Q: An arginine sits at one end of a largely hydrophobic strand on the target. What protein is this?

A: Adenylate kinase isoenzyme 6 homolog isoform X2, a eukaryotic protein, paired here with an 83-residue minibinder. All structures and outcomes are computed, not measured.

Q: The target sequence is MAQKREKPNILITGTPGTGKTTTASALAEATSLRHINVGDLVKEKNLHDGWDEEFDCYVINEDLVCDELEDLMEEGGNIVDHHGCDFFPERWFDRIVVLQTDNSVLYDRLTKRFYWRRPKTVIEKILSWH

The starting binder is MIRSLDYYYDEDGRPVAIIIQLDGDDEDDDGDSSVLYALLYILLSHDDEYRNREFYQYLQRAIDNGEEIDFESAQAAYEAIKQ

First comes Gln21Arg/Ile42Leu. Binder Gln21 hydrogen-bonds to target Gln100 and Thr101, while Ile42 lies against target Arg95. Is this favourable?

A: It is predicted to be neutral, so the starting design stays. The binder shifts, and the new residues only graze Gln100 and Arg95; the contacts don't explain why that costs so little.

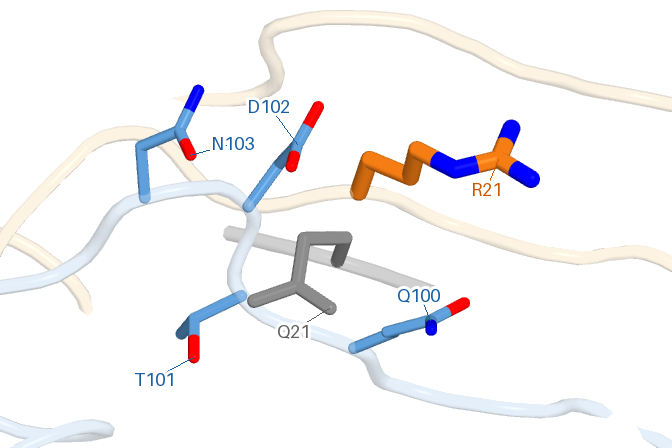
Gln21Arg near Gln100 and Thr101, with the old side chain gray, the new one orange and target residues blue. These views use one predicted model apiece and draw its polar contacts as dashes; the text counts only contacts that most of the models share.

Q: Binder Tyr8 and Ala17 touch target Trp116, and Pro15's backbone bonds to target Arg95. Should Tyr8Leu/Pro15Trp/Ala17Gln bind worse?

A: Yes, far worse in the prediction. No reliable pose emerges, so no single edit can be blamed.

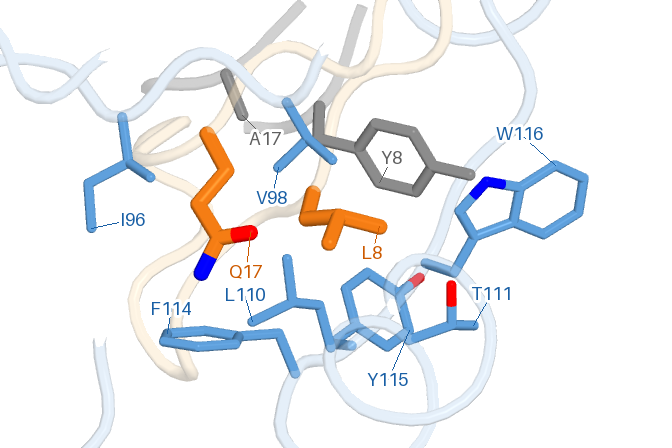
Tyr8Leu and Ala17Gln near target Ile96 and Trp116.

Q: Neither binder Arg3 nor Ile63 steadily touches the target. Would Arg3Phe/Ile63Leu compromise the hold?

A: Yes, the computed hold weakens and the pose becomes uncertain. The contacts offer no explanation.

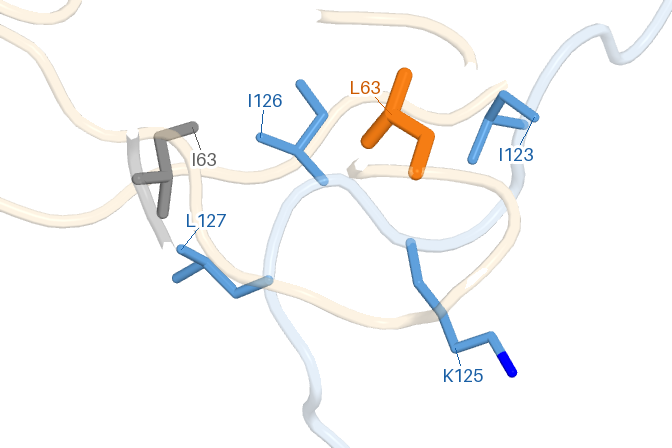
Ile63Leu, laid onto the earlier pose, near target Ile123 and Ile126.

Q: Binder Ile18 pairs backbones with target Ile96 and Val98 and touches Val97. Ile42 meets target Arg95, and Arg3 is free. Is Arg3Leu/Ile18Val/Ile42Leu favourable?

A: Yes, the predicted gain is large, making this the best design so far. Val18 and Leu42 keep the old contacts, and Leu3 brushes target Asp102. The binder resettles, adding contacts with target Leu27, Arg95 and Thr101. The smaller valine may let the strands seat better, though no edit is isolated.

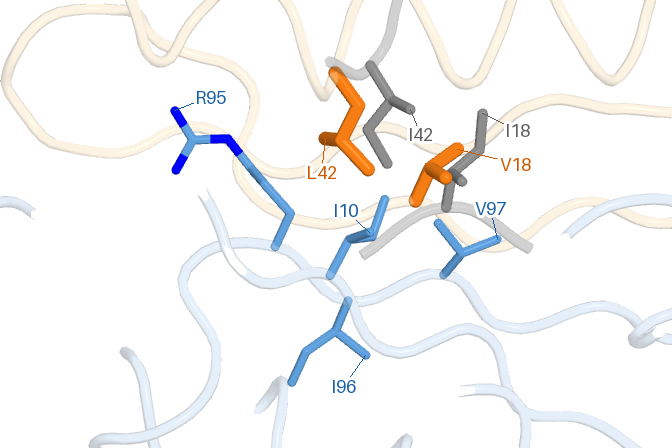
Ile18Val and Ile42Leu near target Arg95 and Val97.

Q: Binder Val18 now rests against target Val97, and Tyr78 touches and hydrogen-bonds to target Ala30. Should Val18Trp/Tyr78Thr bind worse than that design?

A: Yes, it is expected to be far worse, with no dependable pose. Tryptophan may overcrowd the strand junction, and threonine may be too short to reach Ala30.

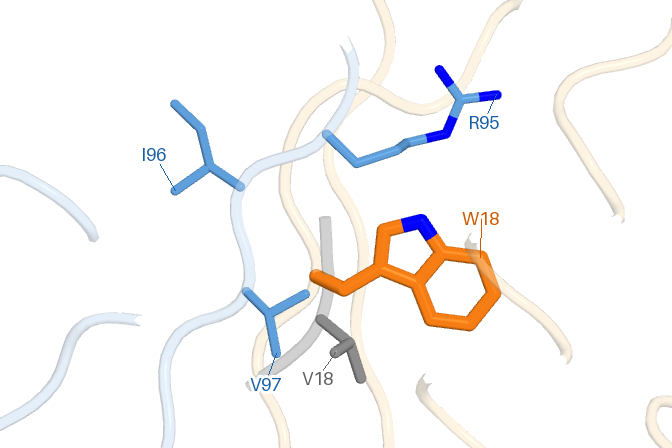
Val18Trp near target Ile96 and Val97.

Q: Binder Val16 touches target Arg95 and pairs with Ile96. His46 contacts target Lys4, Arg5, Pro8 and Asp94. Would Val16Ile/His46Ser compromise the hold?

A: No, the modelled hold tightens, and both edits carry forward. Ile16 keeps the backbone pairing, Ser46 lets go, and binder Tyr8 gains target Thr111, Trp116 and Arg118. Releasing the target's N-terminal segment may permit a better fit elsewhere.

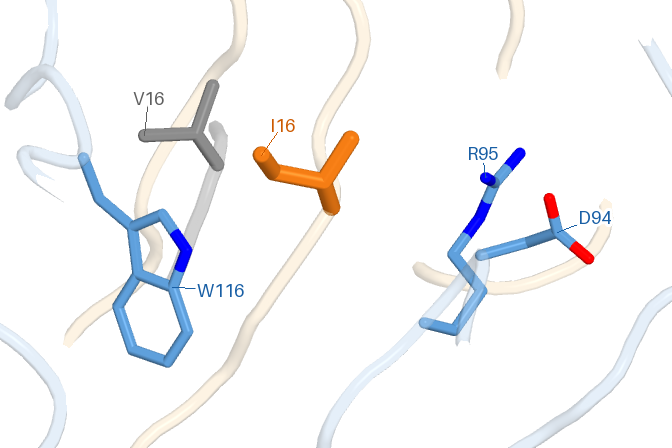
Val16Ile near target Asp94 and Arg95, with the old binder laid onto the new pose.

Q: Binder Tyr7 skims target Arg118 and Pro119, while Leu22 touches target Thr18 and pairs with Gln100. Is Tyr7Arg/Leu22Lys favourable?

A: No, it is predicted to be strongly unfavourable. Arg7 has no lasting contact; Lys22 keeps the pairing and bonds to Thr18's backbone. That bond may be a poor substitute for leucine's hydrophobic packing.

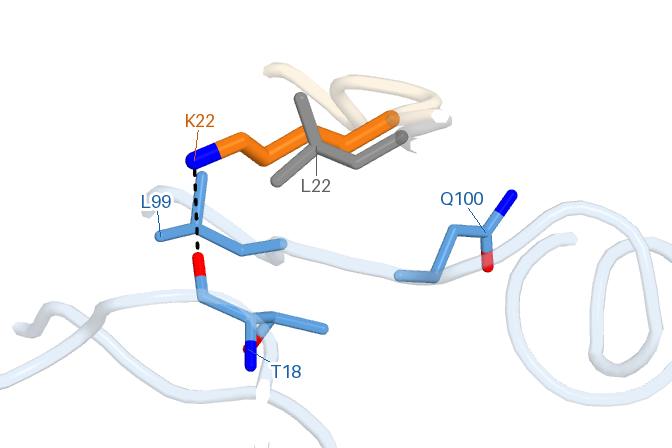
Leu22Lys near target Thr18 and Gln100.

Q: Binder Ile20 pairs with target Val98 and Gln100 and touches Leu99. Leu43 nestles against target Ile10, Leu27 and Arg95. Should Ile20Leu/Leu43Phe bind worse?

A: Yes, much worse by the computation. Leu20 keeps those contacts, but Phe43 loses Leu27. The ring may fit poorly, and leucine suits strands less well than isoleucine.

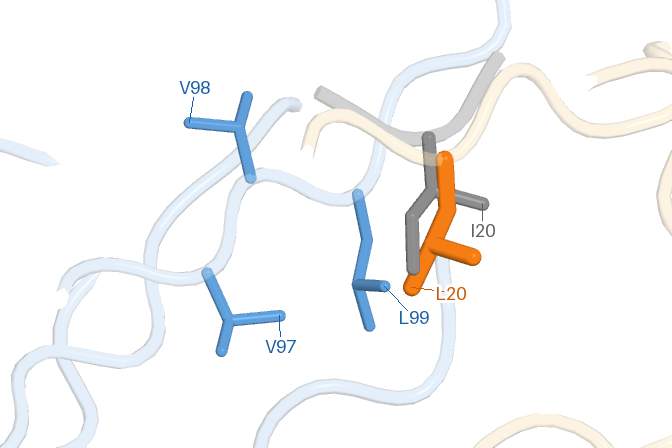
Ile20Leu near target Val97 and Leu99.

Q: Binder Tyr8 lies against target Thr111, Trp116 and Arg118, and Ala17 against target Ile96 and Trp116. Would Tyr8Asn/Ala17Trp compromise the hold?

A: Yes, severely in the prediction, and no convincing pose remains. Tryptophan may not fit where alanine does, though the lost tyrosine could also matter.

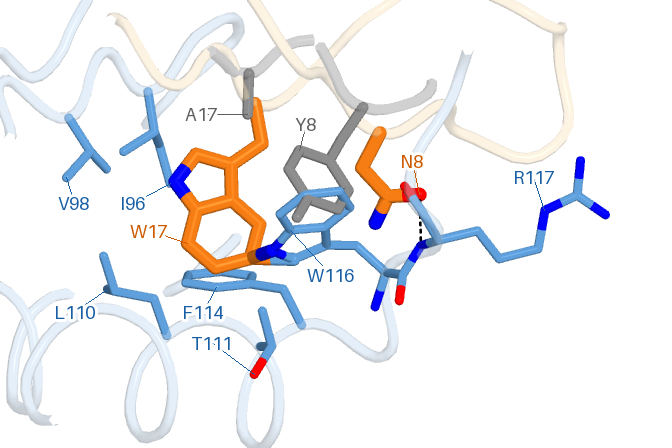
Tyr8Asn and Ala17Trp near target Ile96 and Trp116.

Q: Binder Arg14 touches target Arg95 and sits near Lys4, both positive like itself. Gln57 has no stable partner. Is Arg14His/Gln57Arg favourable?

A: The prediction is neutral, so neither edit is kept. Neither new residue engages the target, and the binder loses contacts with target Thr111, Arg117 and Pro119. Reduced repulsion may offset those losses.

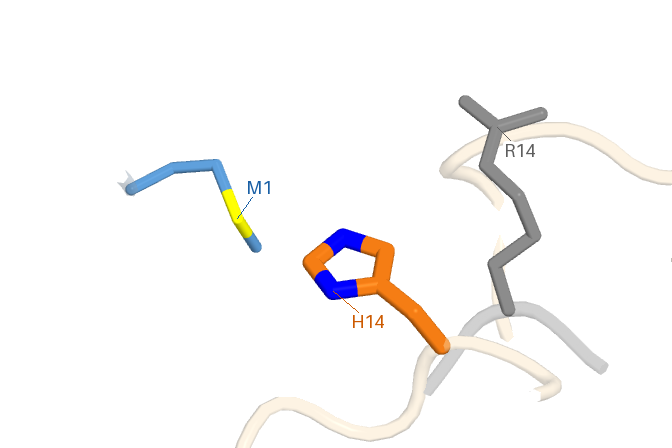
Arg14His near target Met1, with the old binder laid onto the new pose.

Q: Binder Tyr7 grazes target Arg118 and Pro119, and Phe71 leans on target Thr31. Should Tyr7Pro/Phe71Arg bind worse?

A: Yes, the modelled binding is far worse. Neither replacement holds a target contact. Proline may disrupt the binder's first strand, while arginine gives up an aromatic surface against the target's helix.

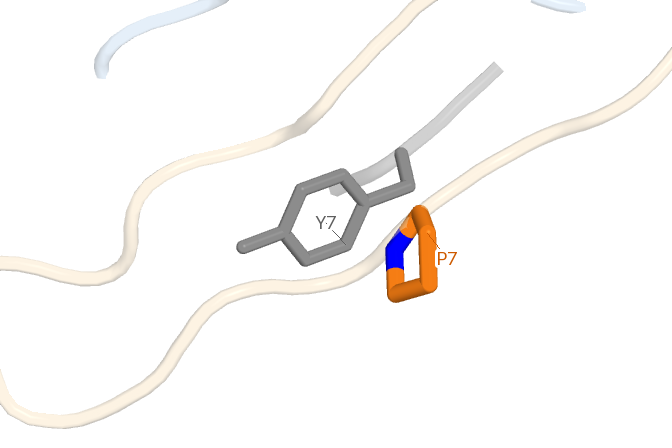
Tyr7Pro, with the old binder laid onto the new pose and no target residue close enough to draw.

Q: Binder Glu11 touches target Arg117, Gln21 bonds to target Gln100 and Thr101, and Leu22 meets target Thr18 and Gln100. Would Glu11Thr/Gln21Asp/Leu22Gln compromise the hold?

A: Yes, the expected loss is large, and the pose is unresolved. Asp21 might be repelled by target Asp102, and position 22 again turns polar, but the causes are inseparable.

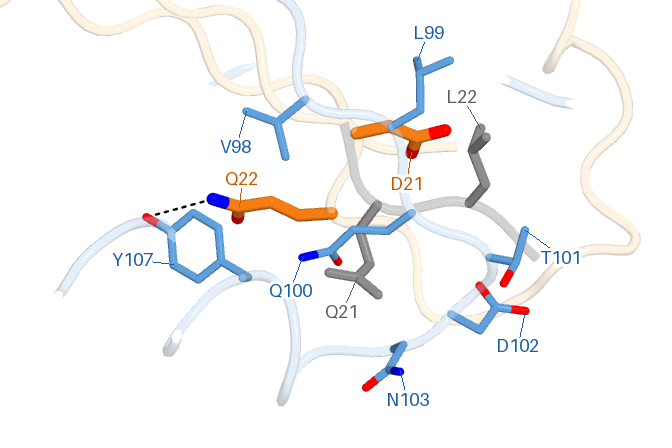
Gln21Asp and Leu22Gln near target Gln100, Thr101 and Asp102.

Q: Binder Tyr8 contacts target Thr111, Trp116 and Arg118, while Ile19 covers target Val98, Gln100 and Tyr107. Is Tyr8Asn/Ile19Thr favourable?

A: It computes as neutral and is not adopted. Asn8 disengages, while Thr19, branched like isoleucine, keeps Val98 and Gln100. Tyr8 thus seems dispensable, which points to Ala17Trp as the likelier problem in the earlier Tyr8Asn variant.

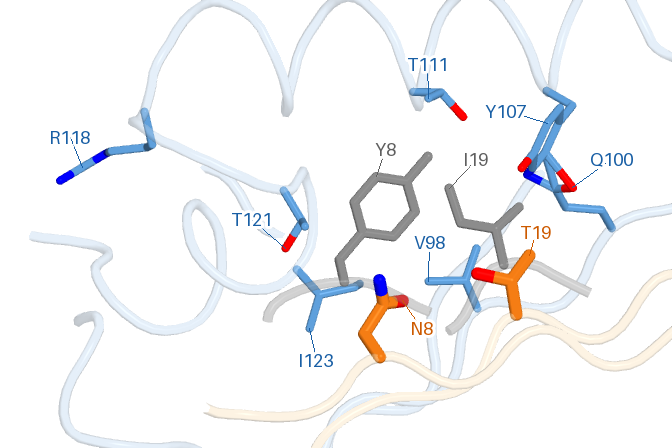
Tyr8Asn and Ile19Thr near target Val98, Gln100 and Arg118.

Q: Binder Ile20 sits against target Leu99, and Gln60 has no steady partner. Should Ile20Val/Gln60Ile bind worse?

A: Yes, predicted binding falls sharply. Val20 retains its contacts and Ile60 makes none, but the binder shifts, separating its Phe71 from target Thr31. Position 20 may need isoleucine's exact shape, although both its replacements come with another edit.

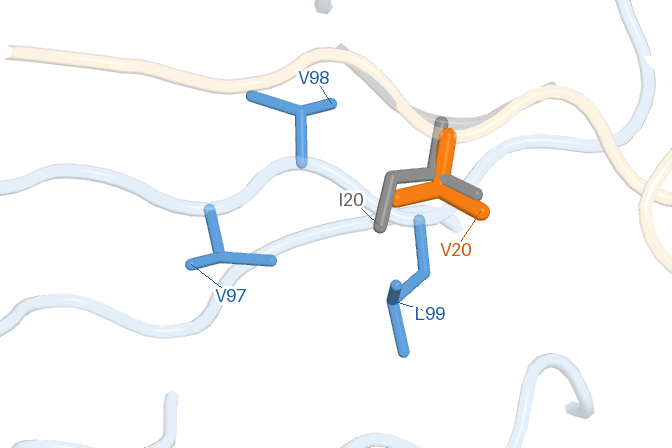
Ile20Val near target Val97 and Leu99.

Q: Binder Leu42 touches and backbone-bonds to target Arg95, Val35 brushes target Thr23 and Leu99, and Leu3 is now free. Would Leu3His/Val35Ile/Leu42Glu compromise the hold?

A: Yes, the modelled hold is far weaker. His3 stays free and Ile35 only skims Thr23. Glu42 keeps the backbone bond but loses the packing and forms no salt bridge, suggesting that this spot prefers a hydrophobic partner for Arg95's long stem.

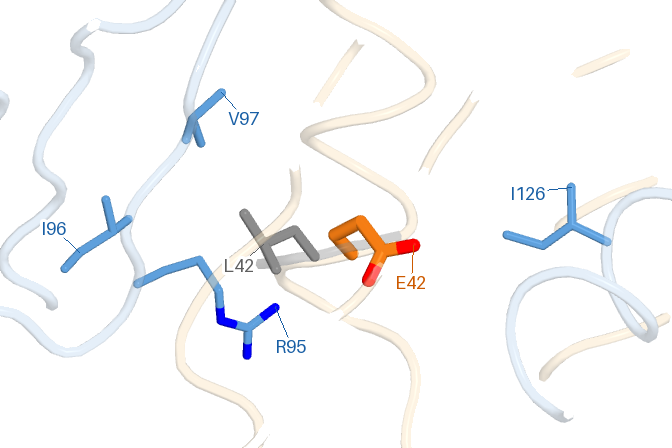
Leu42Glu near target Arg95 and Val97.

Q: Binder Asp6 forms a salt bridge with target Arg118, and Glu27 has no lasting contact. Is Asp6Arg/Glu27Ile favourable?

A: Yes, it is predicted to be favourable, and both edits are kept. Arg6 puts like charge beside Arg118, but binder Ile27 settles against target Gly17 and Thr18. That added packing may outweigh the lost salt bridge.

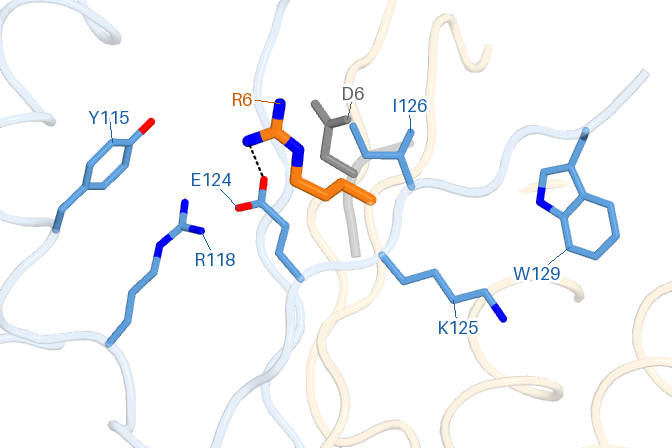
Asp6Arg near target Arg118 and Glu124.

Q: Which design is best overall?

A: This last one, Arg3Leu/Asp6Arg/Val16Ile/Ile18Val/Glu27Ile/Ile42Leu/His46Ser, which is predicted to bind far better than the start, with a confidently modelled interface.

Its sequence is MILSLRYYYDEDGRPIAVIIQLDGDDIDDDGDSSVLYALLYLLLSSDDEYRNREFYQYLQRAIDNGEEIDFESAQAAYEAIKQ

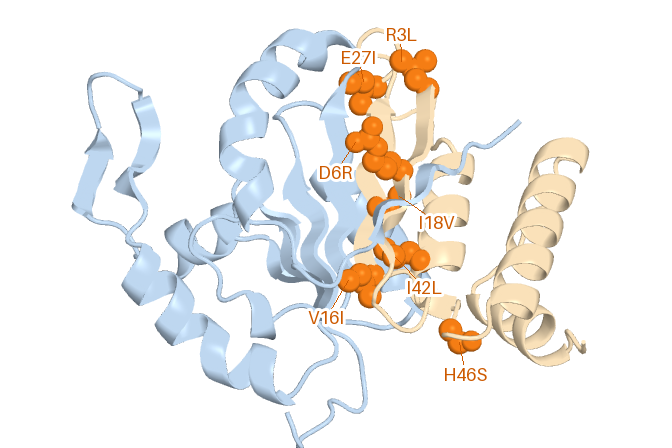
The final complex, target pale blue and binder pale orange, with side chains that differ from the start as orange spheres.

Q: What does this target want from a binder?

A: The predictions favour a strand, binder residues 16 to 22, paired with target Ile96, Val98 and Gln100. Its preferred side chains are small at 17, branched and hydrophobic at 16, 18 and 20, and leucine at 22. Binder Leu22 and Ile27 cover target Thr18, while Gln21 supplies hydrogen bonds.

Binder leucines 36, 39, 42 and 43 cover the patch around target Leu27, Arg95 and Val97. Binder Phe71 meets target Thr31, and Tyr56, Gln60 and Ile63 meet target Trp129.

With the caveat that edits always come in groups, the predictions argue against bulky rings at binder positions 17, 18 and 43, replacing Tyr7 or Ile20, and polar or charged side chains at 22, 42 and 71.